The target was cellular retinoic acid binding protein 2 from Neognathae: MPNFSGNWKMKSSENFEELLKALGVNVMLRKIAVAAAAKPAVEIRQDGESFYIRTSTPVRTTEIRFRVGEEFEEQTVDGRPCKSLARWESEKKMVCEQRLLRGDGPKTGWAREMSSDGELILTMTADDVVCTRVYIRE

The starting antibody Fv, numbered sequentially along each chain, was: VH: EVQLVESGGGLIQPGGSLRLSCAASGFTRDISLMSWVRQAPGKGLEWVSVILTDGQTYYADSVKGRFTISRDNSKNTLYLQMSSLRAEDTAVYYCARIEFPPEYYWGQGTMVTVSS VL: DIQMTQSPFTLSASVGDRVTITCRASQSIDKDLNWYQQKPGKAPKLLIYAAKYLYSGVPSRFSGSESGTDFTLTISSLQPEDFATYYCQQDSESPFTFGQGTKVEIK

Co-folded model of the target and the binder:
Amino acid sequence: MPNFSGNWKMKSSENFEELLKALGVNVMLRKIAVAAAAKPAVEIRQDGESFYIRTSTPVRTTEIRFRVGEEFEEQTVDGRPCKSLARWESEKKMVCEQRLLRGDGPKTGWAREMSSDGELILTMTADDVVCTRVYIRE
Amino acid sequence: EVQLVESGGGLIQPGGSLRLSCAASGFTRDISLMSWVRQAPGKGLEWVSVILTDGQTYYADSVKGRFTISRDNSKNTLYLQMSSLRAEDTAVYYCARIEFPPEYYWGQGTMVTVSS
Amino acid sequence: DIQMTQSPFTLSASVGDRVTITCRASQSIDKDLNWYQQKPGKAPKLLIYAAKYLYSGVPSRFSGSESGTDFTLTISSLQPEDFATYYCQQDSESPFTFGQGTKVEIK
Repeated sequence: MPNFSGNWKMKSSENFEELLKALGVNVMLRKIAVAAAAKPAVEIRQDGESFYIRTSTPVRTTEIRFRVGEEFEEQTVDGRPCKSLARWESEKKMVCEQRLLRGDGPKTGWAREMSSDGELILTMTADDVVCTRVYIRE
Repeated sequence: EVQLVESGGGLIQPGGSLRLSCAASGFTRDISLMSWVRQAPGKGLEWVSVILTDGQTYYADSVKGRFTISRDNSKNTLYLQMSSLRAEDTAVYYCARIEFPPEYYWGQGTMVTVSS
Repeated sequence: DIQMTQSPFTLSASVGDRVTITCRASQSIDKDLNWYQQKPGKAPKLLIYAAKYLYSGVPSRFSGSESGTDFTLTISSLQPEDFATYYCQQDSESPFTFGQGTKVEIK
């Protein structure tokens, strides 16, 4: 089984602004958010099925702690409080479904997958829109 | 608790100048835009100006060159410096804020009357 | 500038009625449209963002839809507190223009 633990830096990002548009983020705020999220620092600590994930940008730091198979609270990529549930889709891929605690919006979720080259692939979705971010271990 | 409170409205003669303030309190988000929206008595809403977190500003054509939007982050205060005021600038001026994550906030407005 | 044309300007309705208000953009704005409610002497309140998503705390009788440049706000069963003026606003590009407003009055 892959171990996601480590400090990760982003190698590439595709469709992040399109994801924010699907989430209903104002056009001017989208451009600022894309610039602000261009260089995230990610720390993952994994112990079996238990995860700690810290994502830092100059304007926002998030921390989540969860166990695969148990509901936890986090925020959507655009920062809305939600309930999340992670499960293994395969040996190398964890998928997460989300539901908003309040308000209305597109269906969101994420996946974290270890590639054969040891890269971390983060997929974030809003309805049909898919944003893909690839990280390499520092 | 989050709050937007406008002030600085009043009666001013045509050609005069006035500075509106909008005090923002309780906000923790770093990425936002702040706007002025006005409403003449008995009329609809009219967008006036916006300032973004990065300092970019945009204006409606009707106020371009006469109004300047600005902010003081140390005081969490938005300003609208109005000059060369005209009778058609008479309105309630609302302060509005849109955040990322998306939350929408409005103040209760301040009245500006431009009349001789 | 993108012009937002609302219709009707005034609408008379009874409690329980289904109410439909339309807004047309002069060019494509994708889904970048907000609906606001305003009562006399009060600031506007957001109802719908991104053409169709209900803002937090807004009753489910409100809904939004779009087709091309035509946008619709629907109140499925009008309540006494819904007598107000409604505005659409595009936020696709500056200036972020409003429609002229639709006043919903008691019949």

The structures and changes in binding described here are computed estimates, and none was measured.

## Heavy-chain Tyr58→Ile

Heavy-chain Tyr58, in CDR-H2, lay against target Met28. Swapping it for isoleucine left predicted affinity about the same, and the starting antibody remained the working design. Isoleucine also reached Met28, suggesting that this contact did not require an aromatic ring.

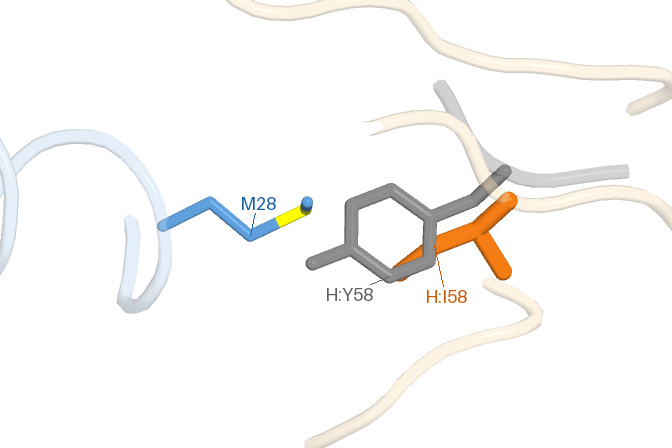
Heavy-chain Tyr58→Ile is shown beside target Met28, with the old side chain gray, the new one orange and the target blue. In every panel, a dashed line is a polar contact in that particular model; some don't hold up in repeat predictions, and the text doesn't count them.

## Heavy-chain Thr53→Asp + Pro102→Tyr

Thr53 in CDR-H2 grazed target Ile32, while Pro102 in CDR-H3 rested on target Asp78. Predicted affinity was lower for this mutant, which was set aside.

Asp53 still only brushed Ile32. Tyr102 met target Val25, Asp78 and Arg80 and hydrogen-bonded to Asp78, and heavy-chain Ile31 gained target Ala36. However, heavy-chain Pro101 lost target Gly79, and light-chain Tyr49 lost target Gly24. Removing proline may have loosened the loop, or the new carboxylate may have been poorly suited to a nonpolar neighbor.

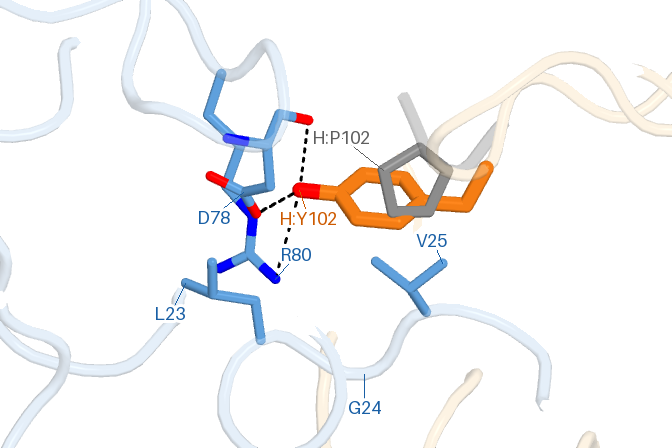
Heavy-chain Pro102→Tyr is shown with target Val25, Asp78 and Arg80.

## Heavy-chain Leu52→Phe + light-chain Tyr53→Gln

Leu52 in CDR-H2 touched target Met28 and Ile32, and Tyr53 in CDR-L2 lay along the target loop from Asp104 to Pro106. Together the swaps gave far lower predicted affinity, and neither was kept.

The antibody shifted on the target. Phe52 retained only Met28, and Gln53 merely skimmed target Arg80 and Asp104. Met28 lost heavy-chain Val50 and Tyr58 while gaining heavy-chain Leu33, and light-chain Tyr49 parted from target Gly24. Disturbing the helical patch and the loop at once probably explained the size of the loss.

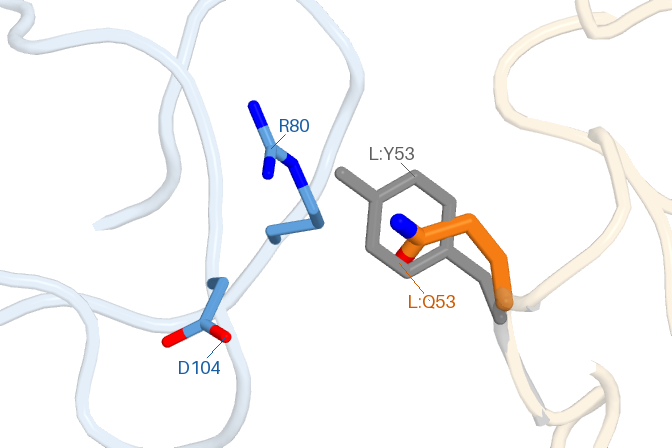
Light-chain Tyr53→Gln is shown near target Arg80 and Asp104, with the old binder laid onto the new pose.

## Heavy-chain Asp30→Trp + light-chain Asp91→Tyr

Both aspartates made glancing contacts, Asp30 in CDR-H1 with target Val59, and Asp91 in CDR-L3 with target Asn26 and Val27. The mutant had lower predicted affinity and was dropped. Trp30 settled against target Val59 and Arg60, and Tyr91 against Asn26, so lost contacts did not explain the result. Possibly a ring was awkward to accommodate, or negative charge near Arg60 was missed.

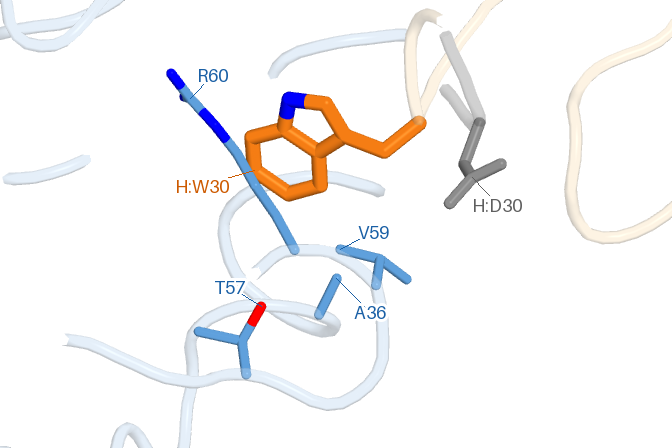
Heavy-chain Asp30→Trp is shown with target Ala36, Thr57, Val59 and Arg60.

## Heavy-chain Thr57→Ile + light-chain Asp91→Thr

Thr57 in CDR-H2 had no consistent partner, and light-chain Asp91 just reached target Asn26 and Val27. Predicted affinity hardly moved, so the working design stood. Ile57 found no partner either, and Thr91 kept the same faint contacts. The charge at light-chain position 91 therefore seemed dispensable.

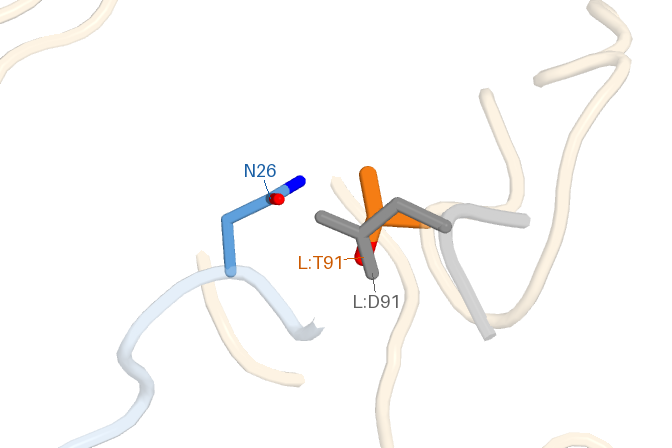
Light-chain Asp91→Thr is shown beside target Asn26.

## Heavy-chain Leu52→Phe + Tyr58→Gln

Both CDR-H2 residues touched target Met28, and Leu52 also met target Ile32. This pair of swaps lowered predicted affinity and was discarded.

Phe52 again held Met28 without Ile32, while Gln58 and heavy-chain Val50 lost contact with Met28. A less complete hydrophobic cradle around the methionine was the likely cause. Both mutants containing Phe52 fared poorly, casting suspicion on its bulk, although that swap was never made alone.

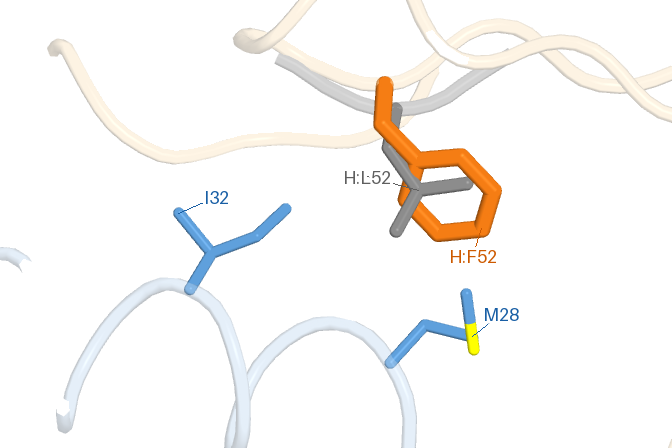
Heavy-chain Leu52→Phe is shown with target Met28 and Ile32.

## Heavy-chain Thr53→Ser

Thr53 sat at the fringe of target Ile32. With serine there, predicted affinity was essentially unchanged, and threonine was retained. Serine made the same marginal contact, so the missing methyl group had probably contributed little.

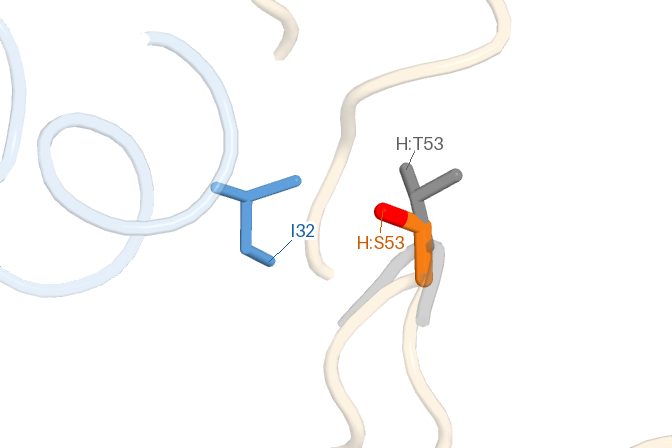
Heavy-chain Thr53→Ser is shown beside target Ile32.

## Heavy-chain Tyr58→Phe

This swap removed the hydroxyl from the tyrosine next to target Met28. It made no appreciable difference to predicted affinity and was not adopted. Phenylalanine preserved the contact, as isoleucine had and glutamine had not, pointing to nonpolar surface as the useful feature.

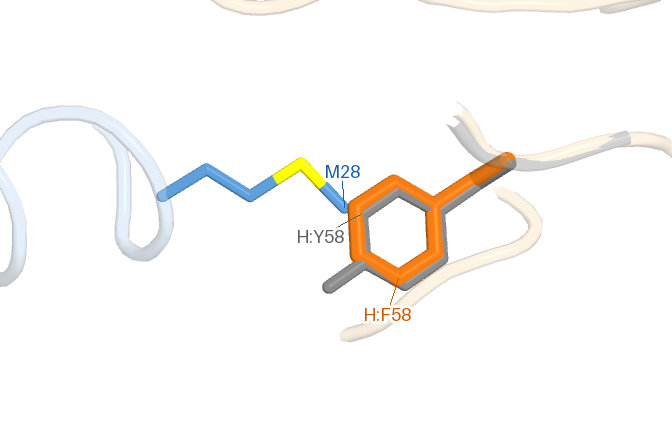
Heavy-chain Tyr58→Phe is shown beside target Met28.

## Light-chain Asp30→Trp + Ser56→Gln

Asp30 in CDR-L1 formed a salt bridge with target Lys21, and Ser56 in CDR-L2 hydrogen-bonded to target Arg102. Predicted affinity stayed roughly level, leaving the working design as it was.

Trp30 leaned on Lys21 without the salt bridge, while Gln56 kept the hydrogen bond and lay more closely against Arg102. The salt bridge may have been worth little, as exposed ones often are, or the added packing may have offset its loss.

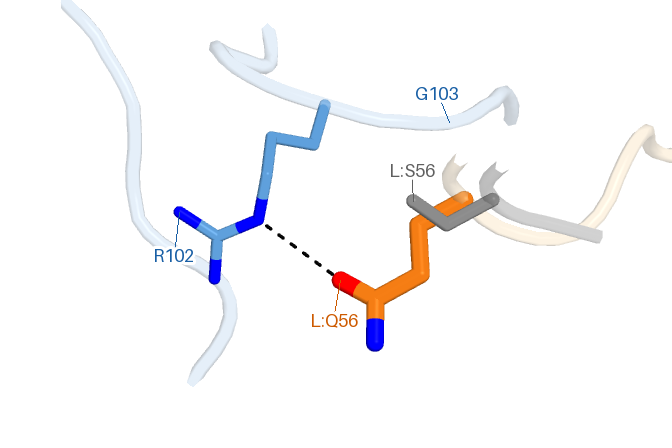
Light-chain Ser56→Gln is shown with target Arg102 and Gly103.

## Light-chain Leu54→Trp

Leu54 in CDR-L2 shared a backbone-to-backbone hydrogen bond with target Asp104. The tryptophan mutant had similar predicted affinity and was not carried forward. The bond persisted, and tryptophan added packing against target Gly103 and Asp104. This position apparently contributed mainly through its backbone.

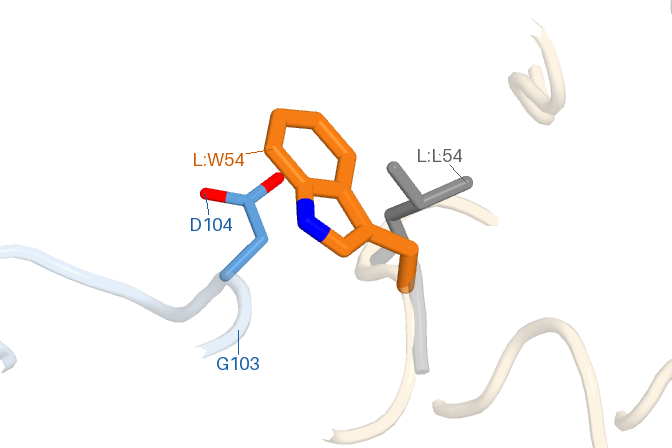
Light-chain Leu54→Trp is shown with target Gly103 and Asp104.

## Heavy-chain Arg29→Asp + Asp30→Pro

In CDR-H1, Arg29 brushed target Gln75 and Asp30 brushed target Val59. Predicted affinity was higher, and this mutant became the working design.

Asp29 formed a salt bridge with target Arg60, while Pro30 remained in light contact with Val59. Heavy-chain Pro101 gained target Arg80, and heavy-chain Ile98 lost target Leu29. Reversing the charge near an arginine plausibly helped, and proline may have steadied the loop, but the contributions could not be separated.

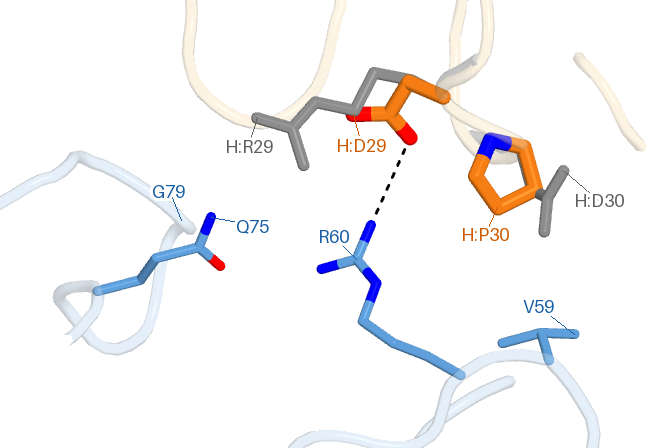
Heavy-chain Arg29→Asp + Asp30→Pro is shown with target Val59, Arg60, Gln75 and Gly79.

## Light-chain Asp32→Glu

In the new working design, Asp32 in CDR-L1 made a salt bridge with target Lys21. Lengthening it by a methylene gave higher predicted affinity, and the swap joined the working design.

Glu32 lay against Lys21 and formed its salt bridge with target Arg30 instead. Heavy-chain Ile98 regained target Leu29, while heavy-chain Pro101 released target Arg80. Since the charge was unchanged, the benefit probably came from reach.

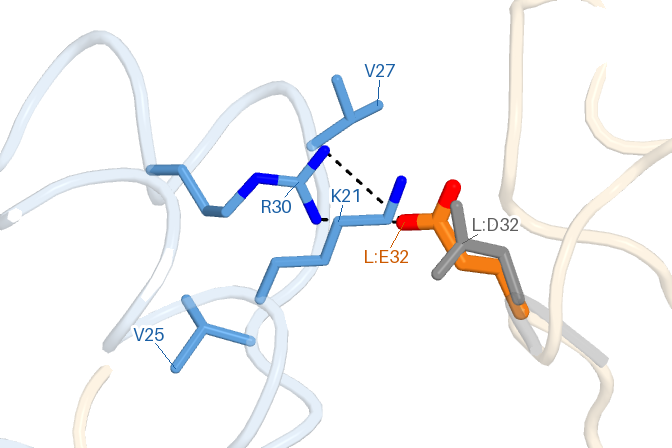
Light-chain Asp32→Glu is shown with target Lys21, Val25, Val27 and Arg30.

## Heavy-chain Phe100→Leu + light-chain Lys31→Thr

Phe100 in CDR-H3 nestled among target Leu20, Val25, Ala33, Arg60 and Asp78, its backbone hydrogen-bonded to Arg60. Lys31 in CDR-L1 made no lasting contact. Little changed in predicted affinity, and the swaps were left out.

Leu100 kept only Val25 and Asp78, and Thr31 stayed clear of the target. The contacts did not explain why so much could be given up at no evident cost.

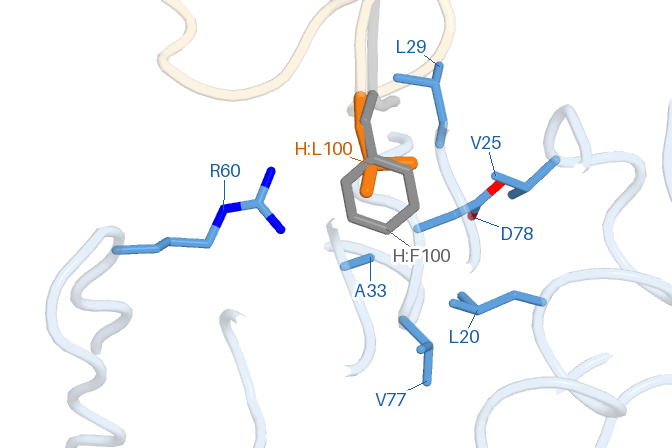
Heavy-chain Phe100→Leu is shown with target Leu20, Val25, Ala33, Arg60 and Asp78.

## Light-chain Lys52→Thr

Lys52 in CDR-L2 only grazed target Asp104. The mutant's predicted affinity was comparable to that of the working design, which was kept. Thr52 grazed Asp104 too, although heavy-chain Phe100 lost its packing against target Arg60. Any attraction between the lysine and Asp104 was probably weak.

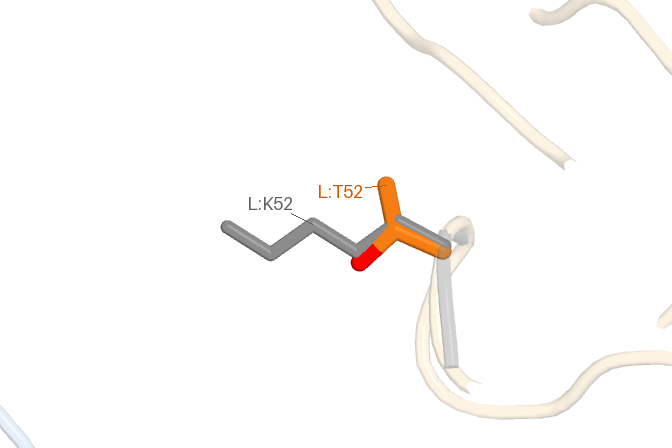
Light-chain Lys52→Thr is shown with no target residue close enough to be drawn.

## Heavy-chain Leu52→Thr + light-chain Asp91→Thr

Heavy-chain Leu52 spanned target Met28 and Ile32, while light-chain Asp91 skirted target Asn26 and Val27. Predicted affinity held about steady, and neither swap was taken up.

Each threonine preserved its predecessor's contacts. On the heavy chain, Leu33 gained target Met28, Pro101 gained target Asp78 and Arg80, and Ile98 lost target Leu29. Unlike phenylalanine, Thr52 kept Ile32, suggesting that a compact, branched side chain suited this site.

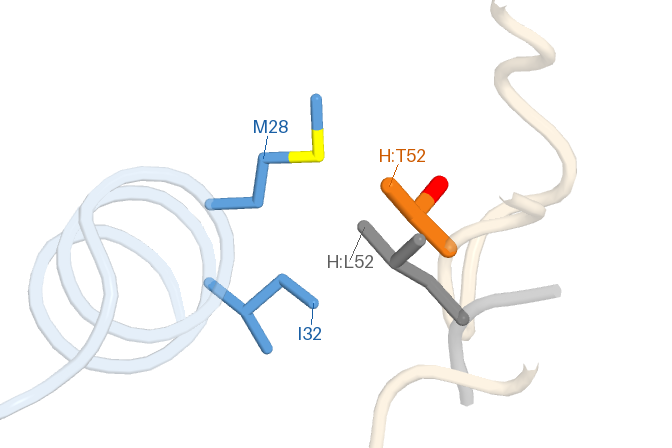
Heavy-chain Leu52→Thr is shown with target Met28 and Ile32.

## The final design and what the target favored

The best design carried heavy-chain Arg29→Asp + Asp30→Pro and light-chain Asp32→Glu. It had higher predicted affinity than the starting antibody and a confidently modelled interface.

Its sequence was: VH: EVQLVESGGGLIQPGGSLRLSCAASGFTDPISLMSWVRQAPGKGLEWVSVILTDGQTYYADSVKGRFTISRDNSKNTLYLQMSSLRAEDTAVYYCARIEFPPEYYWGQGTMVTVSS VL: DIQMTQSPFTLSASVGDRVTITCRASQSIDKELNWYQQKPGKAPKLLIYAAKYLYSGVPSRFSGSESGTDFTLTISSLQPEDFATYYCQQDSESPFTFGQGTKVEIK

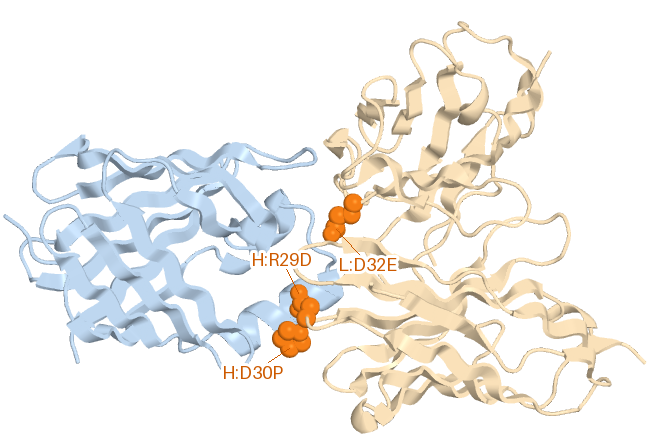
The final complex is shown with the target pale blue, the binder pale orange and the side chains that differ from the start as orange spheres.

The predictions favored a nonpolar center over the target's helical Val27, Met28, Leu29 and Ile32, supplied by heavy-chain Ile31, Leu33, Val50, Leu52, Tyr58 and Ile98 and light-chain Phe96. On the heavy chain, position 52 accepted leucine or threonine, and position 58 accepted tyrosine, phenylalanine or isoleucine. Position 100, against target Val25 and Asp78, took phenylalanine or leucine.

Around that center, they favored acidic side chains able to reach target arginines: heavy-chain Asp29, introduced with Pro30, for Arg60, and light-chain Glu32 for Arg30. Light-chain Tyr49, the Tyr53 ring, the Leu54 backbone and a polar residue at position 56 held target Arg80 and the loop from Arg102 to Pro106.

The swaps to avoid were seen only in pairs, so individual blame remained uncertain. Predicted affinity was lower when heavy-chain Phe52 accompanied glutamine in place of an interface tyrosine, when heavy-chain Asp53 accompanied Tyr102, and when large rings occupied both heavy-chain position 30 and light-chain position 91. Overall, the predictions favored keeping Met28 enclosed and placing charge precisely, while extra aromatic bulk brought no gain.